Scientist: The target is an SRPBCC domain-containing protein from Microbacteriaceae, possibly just one domain of it: MRLTFSASRTLPASAERVWQLLTEPEQFAVWFGTDQVAVPLDELEMDVRPGGKMRATMRLPGGGEIRWRGVYVEVRAPEFLSMGLSDQPDDDLGVPIEFSLDTVVGGTRLTIVQDRGGFSDEQVERTIAGYGSFLETMDRMLASG

The starting antibody Fv, numbered sequentially along each chain, is: VH: QVQLVQSGAEVKKPGSSVKVSCKASGGTSSILIASWVRQAPGQGLEWMGWINTVIDKTNYAQKFQGRVIITADESSNTAYMELNSLKSEDTAVYYCAKALVIAGFRPKSPALPAFDIWGQGTMVTVSS VL: DIVLTQTPLSLPVSLGDQASISCRSSQSLLDDDGNNDLHWYLQKPGQSPKLLIYKASNRFSGVPDRFSGSGSGTDFTLKISRVEAEDLGVYFCSQFSFSKPMTFGAGTKLELK

Folding the sequences together gives this model.
Amino acid sequence: MRLTFSASRTLPASAERVWQLLTEPEQFAVWFGTDQVAVPLDELEMDVRPGGKMRATMRLPGGGEIRWRGVYVEVRAPEFLSMGLSDQPDDDLGVPIEFSLDTVVGGTRLTIVQDRGGFSDEQVERTIAGYGSFLETMDRMLASG
Amino acid sequence: QVQLVQSGAEVKKPGSSVKVSCKASGGTSSILIASWVRQAPGQGLEWMGWINTVIDKTNYAQKFQGRVIITADESSNTAYMELNSLKSEDTAVYYCAKALVIAGFRPKSPALPAFDIWGQGTMVTVSS
Amino acid sequence: DIVLTQTPLSLPVSLGDQASISCRSSQSLLDDDGNNDLHWYLQKPGQSPKLLIYKASNRFSGVPDRFSGSGSGTDFTLKISRVEAEDLGVYFCSQFSFSKPMTFGAGTKLELK
């Protein structure tokens, strides 16, 4: 049995609108960068279909970069998306990260589930904090319209 | 550009409490992880505690356990620090600071700036 | 708690001098990902601290390249290759990770002779 961890937030929008945040490059770049790092659109590729590739660059304060690559595994609009994703150029993409969209009172609950994969408690906490930053940014994007 | 703006200076009597606010403005970034640090006149920096609103966790320096309460209000993008049972040695400038949070789906550790944005400070004077 | 010991506590300089400040940790600051959780701040008179260097050696946005950080484990150094008037103030090392209480060194006052 694989151990997993998750983060979730109820977002004030329909599942279809939240799906657009996850799958449209101009929307994705905003929450993936939050307001902390730049995610240039000319380096962002999102072929959102089973087997499609993803690439993104985060430009950090002080000039460093994080380069992401991924492969979409399951794409079931507007309810479920899974993808392998890594910021390491040589790593196996591993167990896909899962995004579930559930209609609830108040909007859509977005849940992100990830395989623990040998992470320490500290690494899990850091990853959950990062997902929280993404979810909060999505919430602000949706609240503004 | 995100700024942290703190509430104004306060003069307090021994035995009372103070609650300092810290509001993020000038950007879209929420205060997800906030730290409170104080500096007595002519002294160094002393960490009081932090709050992580994503996992609803607070962590207080042992020196302040039982006297400090750190909270946050996500709707107003404001963190608060309340210090109870004030004494003259609590006279200090109180700073809030926020951390940069970068998600790592599989962190082999992006280098993360630690507490890159600080408020302007709030002077709290405790005198009889 | 992790104790950070800075030396010297006062560092008088002339403009144009090279300056070096040491920070020693009571425990290793190397985290599970191989990063050193040691950071450097500058506090100018009447101002809040400003981040200079994070994770031992990374310059924060807008920090001039005359600042450099080095070290690993328990011993860390901040260097200023040529001191300018705007560099005067108090330098603090700090340790922070998501799992540990944050602590600070006592500070090093960089001041004119």

Colleague: The structures and effects described here come from a structural model, so they are unverified predictions rather than measurements.

Scientist: Does heavy P110I reduce binding to the target?

Colleague: No, predicted binding holds. Pro110, in CDR-H3, rests against the target's Ile66, while isoleucine lies against the target's Arg126 and Thr127 instead. Light Phe98 also picks up target Glu125. The exchange seems roughly even, and the working design keeps proline.

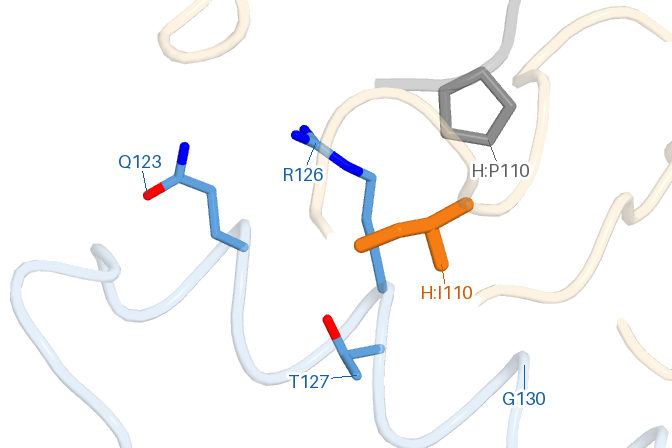
Heavy P110I near target Arg126 and Thr127, with the old binder laid onto the new pose, the old side chain gray, the new one orange and target residues blue. Dashes in these pictures mark polar contacts in a single prediction; the description keeps to bonds found in a majority of the models.

Scientist: Which direction does the affinity move with light D33Y?

Colleague: Downward, in the prediction. Asp33 in CDR-L1 forms a salt bridge with the target's Arg126 and a hydrogen bond with its Gln123. The mutant cannot be placed reliably, so its contacts are unknown, but a bulky, neutral tyrosine would give up that charge pairing. Aspartate stays.

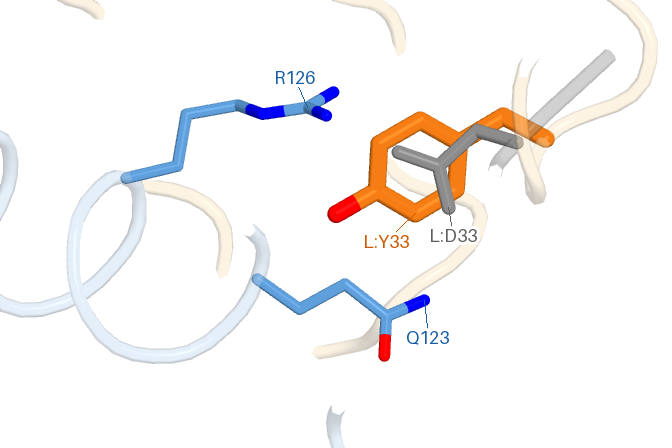
Light D33Y with target Gln123 and Arg126.

Scientist: What's heavy G104N likely to do to binding?

Colleague: Likely enhance it greatly. Gly104 in CDR-H3 offers only a backbone hydrogen bond to the target's Thr127. Asparagine keeps that, adds a backbone bond to target Gln114 and lies against target Phe119. Nearby, heavy Arg106 and Pro107 gain target Ser86 and Gly118, though heavy Val54 and Ile102 lose target Ile128 and Val37. A small polar side chain may fill unused space and help seat the loop. This becomes the working design.

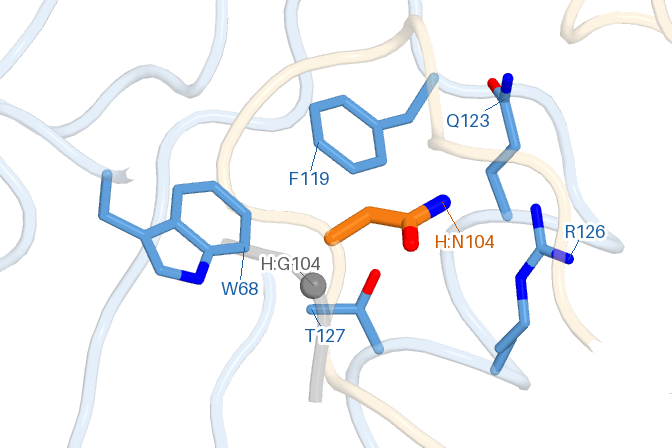
Heavy G104N among target Trp68, Phe119, Gln123, Arg126 and Thr127.

Scientist: Is the variant with heavy A99T, A103H and A111F an upgrade or a downgrade?

Colleague: A large predicted downgrade. All three are in CDR-H3. Ala103 nestles against Thr127, Gly130, Tyr131 and Phe134 on a target helix, while Ala99 and Ala111 only graze the target's Gln36 and Leu60. The model finds no trustworthy arrangement for the mutant. Every replacement is larger, so crowding is plausible, but this mutant cannot tell us where. The alanines stay.

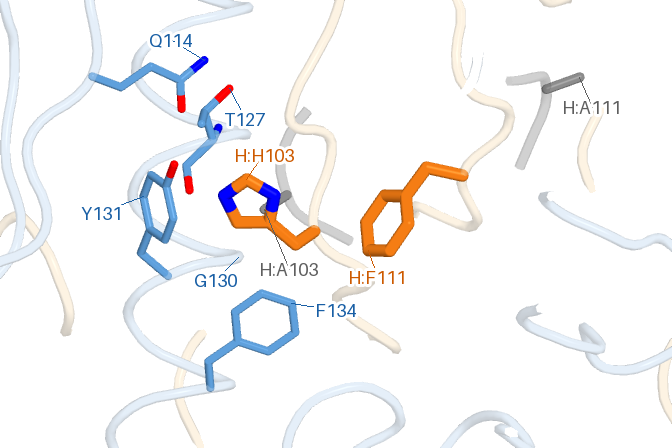
Heavy A103H and A111F, with target Gln114, Thr127, Gly130, Tyr131 and Phe134.

Scientist: Does heavy A111G weaken binding?

Colleague: Yes, it is predicted to. Alanine and glycine both just brush the target's Leu60, so the contacts don't explain it. Glycine allows more backbone conformations and may loosen CDR-H3, but that is conjecture. We keep alanine.

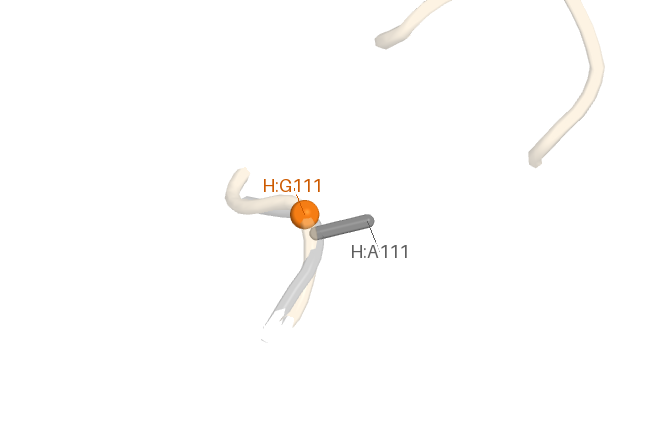
Heavy A111G, with no target residue close enough to be drawn.

Scientist: Which way does affinity go with heavy T28Q?

Colleague: Nowhere; the prediction stays put. Thr28 in CDR-H1 makes a backbone hydrogen bond to the target's Arg140. Glutamine only skims target Val30, Asp35 and Thr137, but heavy Asn77 now bonds to Arg140, which may compensate. Threonine remains.

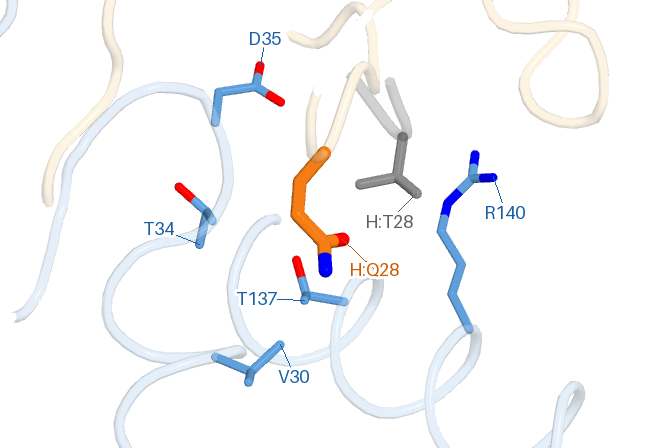
Heavy T28Q near target Val30, Asp35, Thr137 and Arg140.

Scientist: What are heavy S30E, A103L and P113Y likely to do together?

Colleague: Likely diminish binding sharply. Ser30 in CDR-H1 hydrogen-bonds to the target's Asp35 and Arg140. Glutamate trades those for a backbone bond to target Glu136, putting like charges side by side. Leu103 retains only Phe134 of the alanine's helix contacts, and heavy Asn104 loses its bond to target Gln114. In CDR-H3, Pro113 hardly reaches target Gly62, whereas tyrosine leans on target Arg126. Repulsion and crowding are both plausible, but they cannot be separated here. None of the mutations is kept.

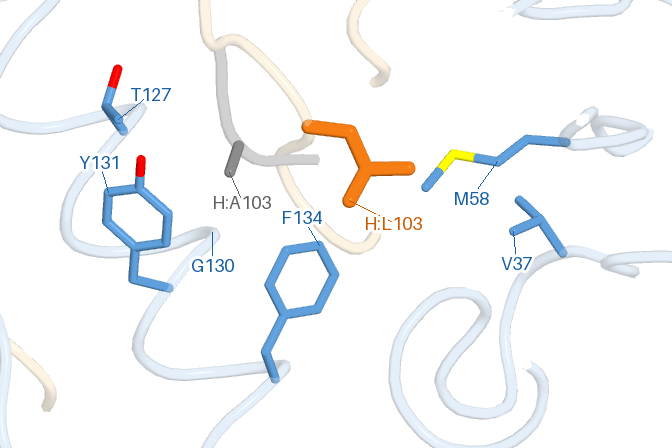
Heavy A103L with target Val37, Met58, Thr127, Gly130, Tyr131 and Phe134.

Scientist: Upgrade or downgrade for heavy V101L, F105L and P107Q?

Colleague: A steep downgrade, by the model. Phe105 in CDR-H3 sits in a largely hydrophobic pocket formed by the target's Phe32, Trp68, Leu85, Ile97, Tyr131 and Phe134. Leucine no longer reaches Phe32 or Phe134, and the backbone bond to target Gln114 goes. Leu101 stays against target Ala129 but lacks valine's backbone bond to target Gln36, and Gln107 loses proline's contact with target Gly118. An underfilled pocket is an appealing explanation, though any of the three could contribute. The working design is unchanged.

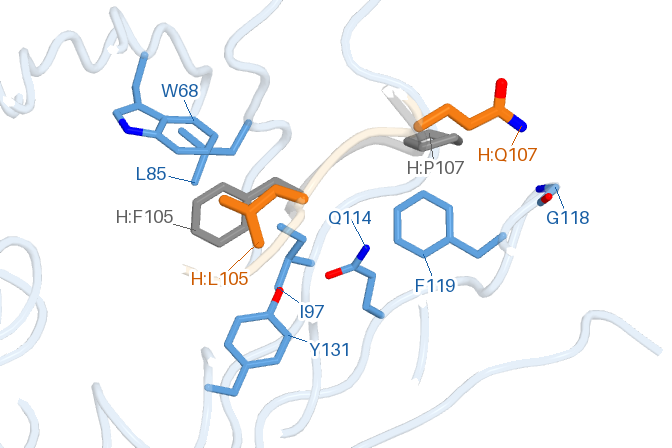
Heavy F105L and P107Q, with target Trp68, Leu85, Ile97, Gly118, Phe119 and Tyr131.

Scientist: Does heavy L32P cost any binding?

Colleague: No, modelled binding is about the same. Leu32 in CDR-H1 touches the target's Ser133, and proline touches its Gln36 instead. Light Asp32 also gains a backbone bond to target Gln123. The loop appears to tolerate proline's rigid ring, but with no clear benefit here, leucine stays.

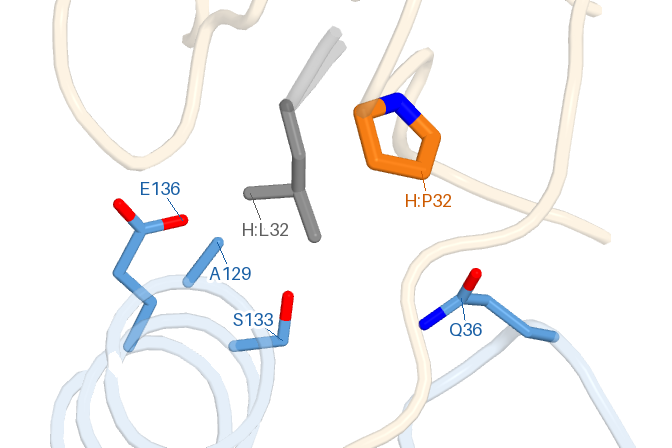
Heavy L32P near target Gln36, Ala129, Ser133 and Glu136.

Scientist: Where does the affinity move with heavy A103H alone?

Colleague: Far downward, the model predicts. Histidine still meets the target's Gly130, Tyr131 and Phe134, but loses Thr127. Heavy Asn104 gives up its bond to target Gln114, and heavy Pro107 its contact with target Gly118. Alanine fits close to the helix where Gly130 has no side chain, and a ring probably pushes the loop out of place. That fits both earlier mutants that enlarged this residue, so alanine stays.

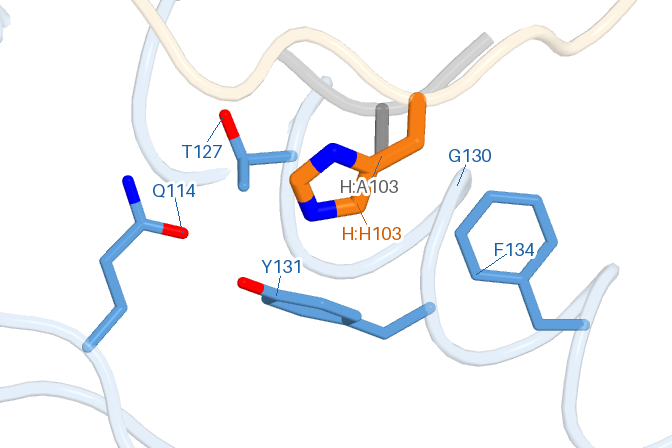
Heavy A103H with target Gln114, Thr127, Gly130, Tyr131 and Phe134.

Scientist: What are heavy I31L, heavy N52R and light D32S likely to do?

Colleague: Likely enhance binding. Heavy residue 31, in CDR-H1, has no lasting target contact either way. In CDR-H2, Asn52 grazes target Ala129 and arginine grazes target Glu125. Light Ser32 keeps the aspartate's hydrogen bond to target Ser120 while removing a negative charge near target Glu122. Elsewhere, heavy Asn104 swaps its bond to target Gln114 for one to Arg126, and heavy Ser30 gains one to target Asp35. A more positive binder may suit this acidic stretch, though no single mutation can take the credit. All three enter the working design.

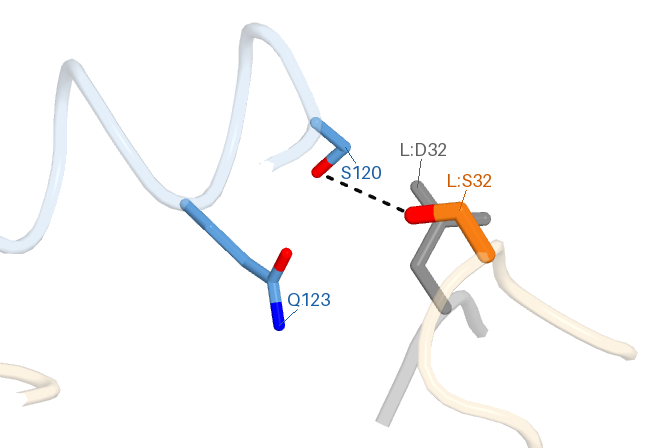
Light D32S with target Ser120 and Gln123.

Scientist: On that background, is heavy L32P an upgrade or a downgrade?

Colleague: A predicted upgrade. Leucine now already touches the target's Gln36, and proline does the same. Heavy Ser30 rearranges its hydrogen bonding and settles against target Asp35, and heavy Ile117 gains target Gly62, while heavy Val101 loses target Ala129. Proline may brace CDR-H1 in a shape that suits its new neighbour, heavy Leu31. We carry it forward, and it shows that a mutation's effect can depend on the surrounding sequence.

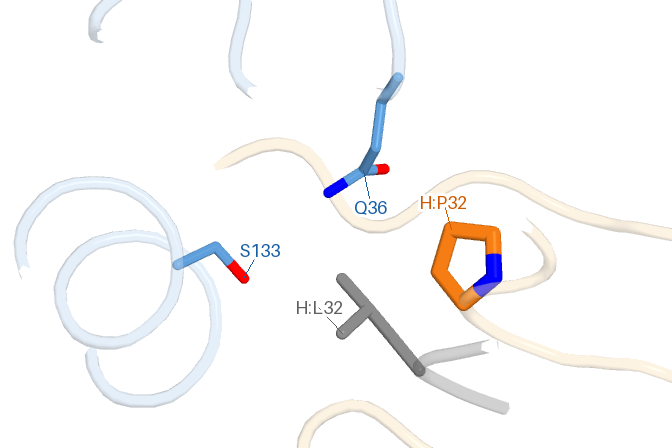
Heavy L32P near target Gln36 and Ser133.

Scientist: Do heavy L112I and light S99R reduce binding?

Colleague: No, they are predicted to increase it. In CDR-L3, Ser99 hydrogen-bonds to the target's Glu122 through both side chain and backbone. Arginine keeps the backbone bond, lies along target Asp121 and Glu122, and forms a salt bridge with target Glu125. In CDR-H3, Ile112 meets target Ile66 just as leucine does, and heavy Pro110 gains target Trp68. A long, positive side chain suits that acidic helix, but the isoleucine may help too. Both join the working design.

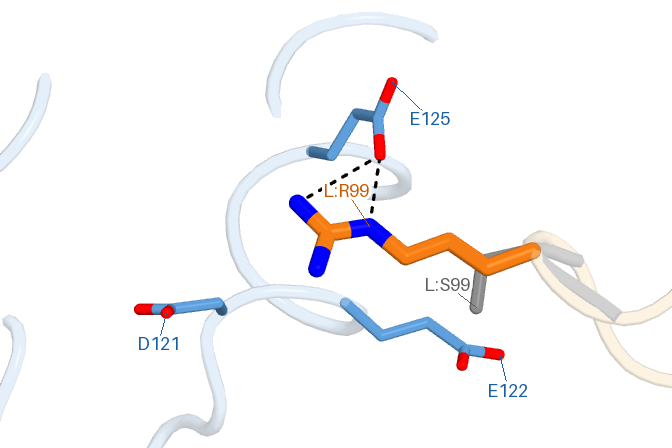
Light S99R with target Asp121, Glu122 and Glu125.

Scientist: Which direction does affinity take with heavy I55T, heavy P113D and light R99T?

Colleague: Neither; it is predicted to stay about level, although the antibody shifts on the target. Light Thr99 hydrogen-bonds to target Glu122 but lacks the salt bridge to Glu125. Heavy residue 113 leaves target Leu60 and, as aspartate, pairs with target Arg126, while also coming close to the like-charged Glu122. Heavy residue 55 in CDR-H2 stays marginal, moving from target Glu125 and Ala129 to Ile128. Gains and losses may cancel, and the working design stands.

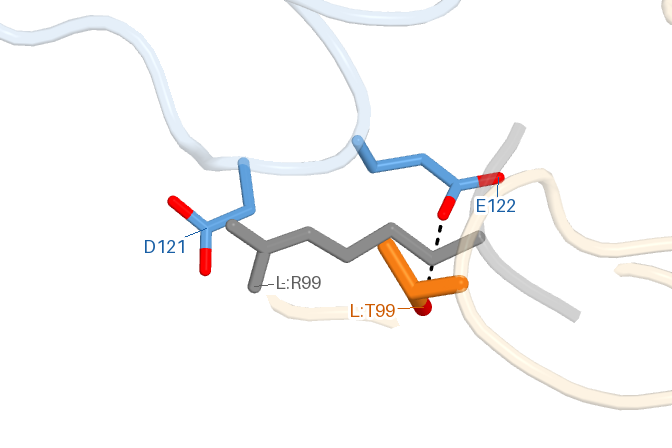
Light R99T near target Asp121 and Glu122, with the old binder laid onto the new pose.

Scientist: What's heavy L100F likely to do to binding?

Colleague: Likely diminish it. Leu100 in CDR-H3 fits against the target's Leu60 and Pro61. Phenylalanine keeps Pro61 but exchanges Leu60 for Gln36 and Val37. Heavy Thr28 loses its hold on target Gln36, and heavy Val2 loses Pro61. Heavy Val101 and Asn104 regain target Ala129 and Gln114, apparently without making up the difference. The larger ring may displace its neighbours, so leucine stays.

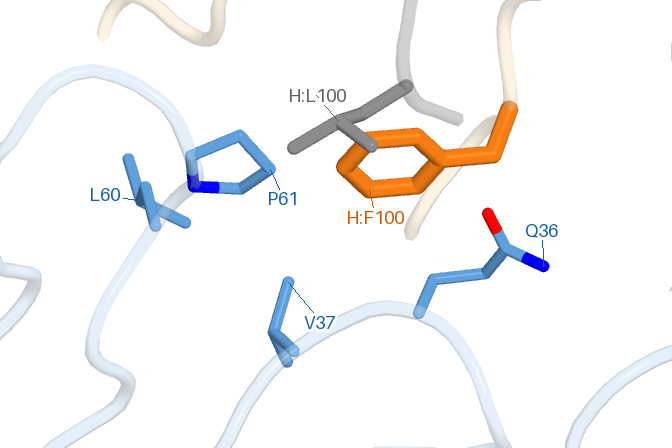
Heavy L100F among target Gln36, Val37, Leu60 and Pro61.

Scientist: Which design comes out best overall?

Colleague: The one with heavy I31L, L32P, N52R, G104N and L112I, plus light D32S and S99R. It is predicted to bind far better than the starting antibody, and its interface is modelled with confidence. Its sequence is: VH: QVQLVQSGAEVKKPGSSVKVSCKASGGTSSLPIASWVRQAPGQGLEWMGWIRTVIDKTNYAQKFQGRVIITADESSNTAYMELNSLKSEDTAVYYCAKALVIANFRPKSPAIPAFDIWGQGTMVTVSS VL: DIVLTQTPLSLPVSLGDQASISCRSSQSLLDSDGNNDLHWYLQKPGQSPKLLIYKASNRFSGVPDRFSGSGSGTDFTLKISRVEAEDLGVYFCSQFSFRKPMTFGAGTKLELK

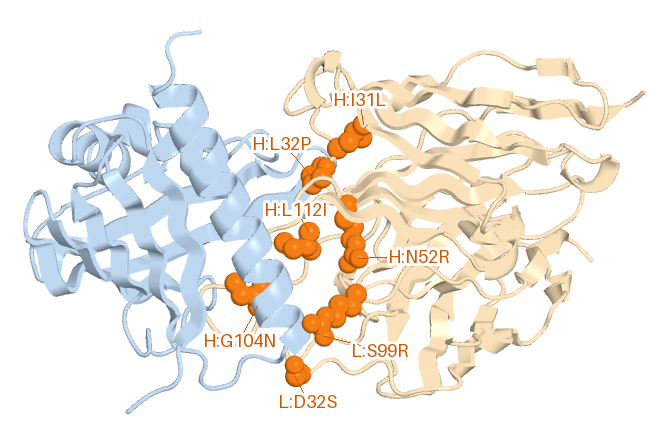
The whole final complex, with the target pale blue, the binder pale orange and side chains that differ from the start as orange spheres.

Scientist: So what does this target want from a binder?

Colleague: The predictions favor an interface centred on CDR-H3: a small alanine at heavy 103 against the helix at target Gly130, a polar asparagine at heavy 104 beside target Phe119 and Thr127, and an aromatic ring at heavy 105 filling the hydrophobic pocket, though that ring is never varied alone. They also favor leucine at heavy 100 against target Leu60 and Pro61, alanine at heavy 111 and, in the final background, proline at heavy 32.

On the light chain they favor matched charges. Aspartate at 33 pairs with target Arg126, while a neutral serine at 32 and arginine at 99 suit the acidic stretch from target Asp121 to Glu125, although both arrive with other mutations.

They argue against bulk at heavy 103, a ring at heavy 100, glycine at heavy 111 and giving up the salt bridge at light 33. More tentatively, they also discourage an acidic side chain at heavy 30, beside the target's Glu136.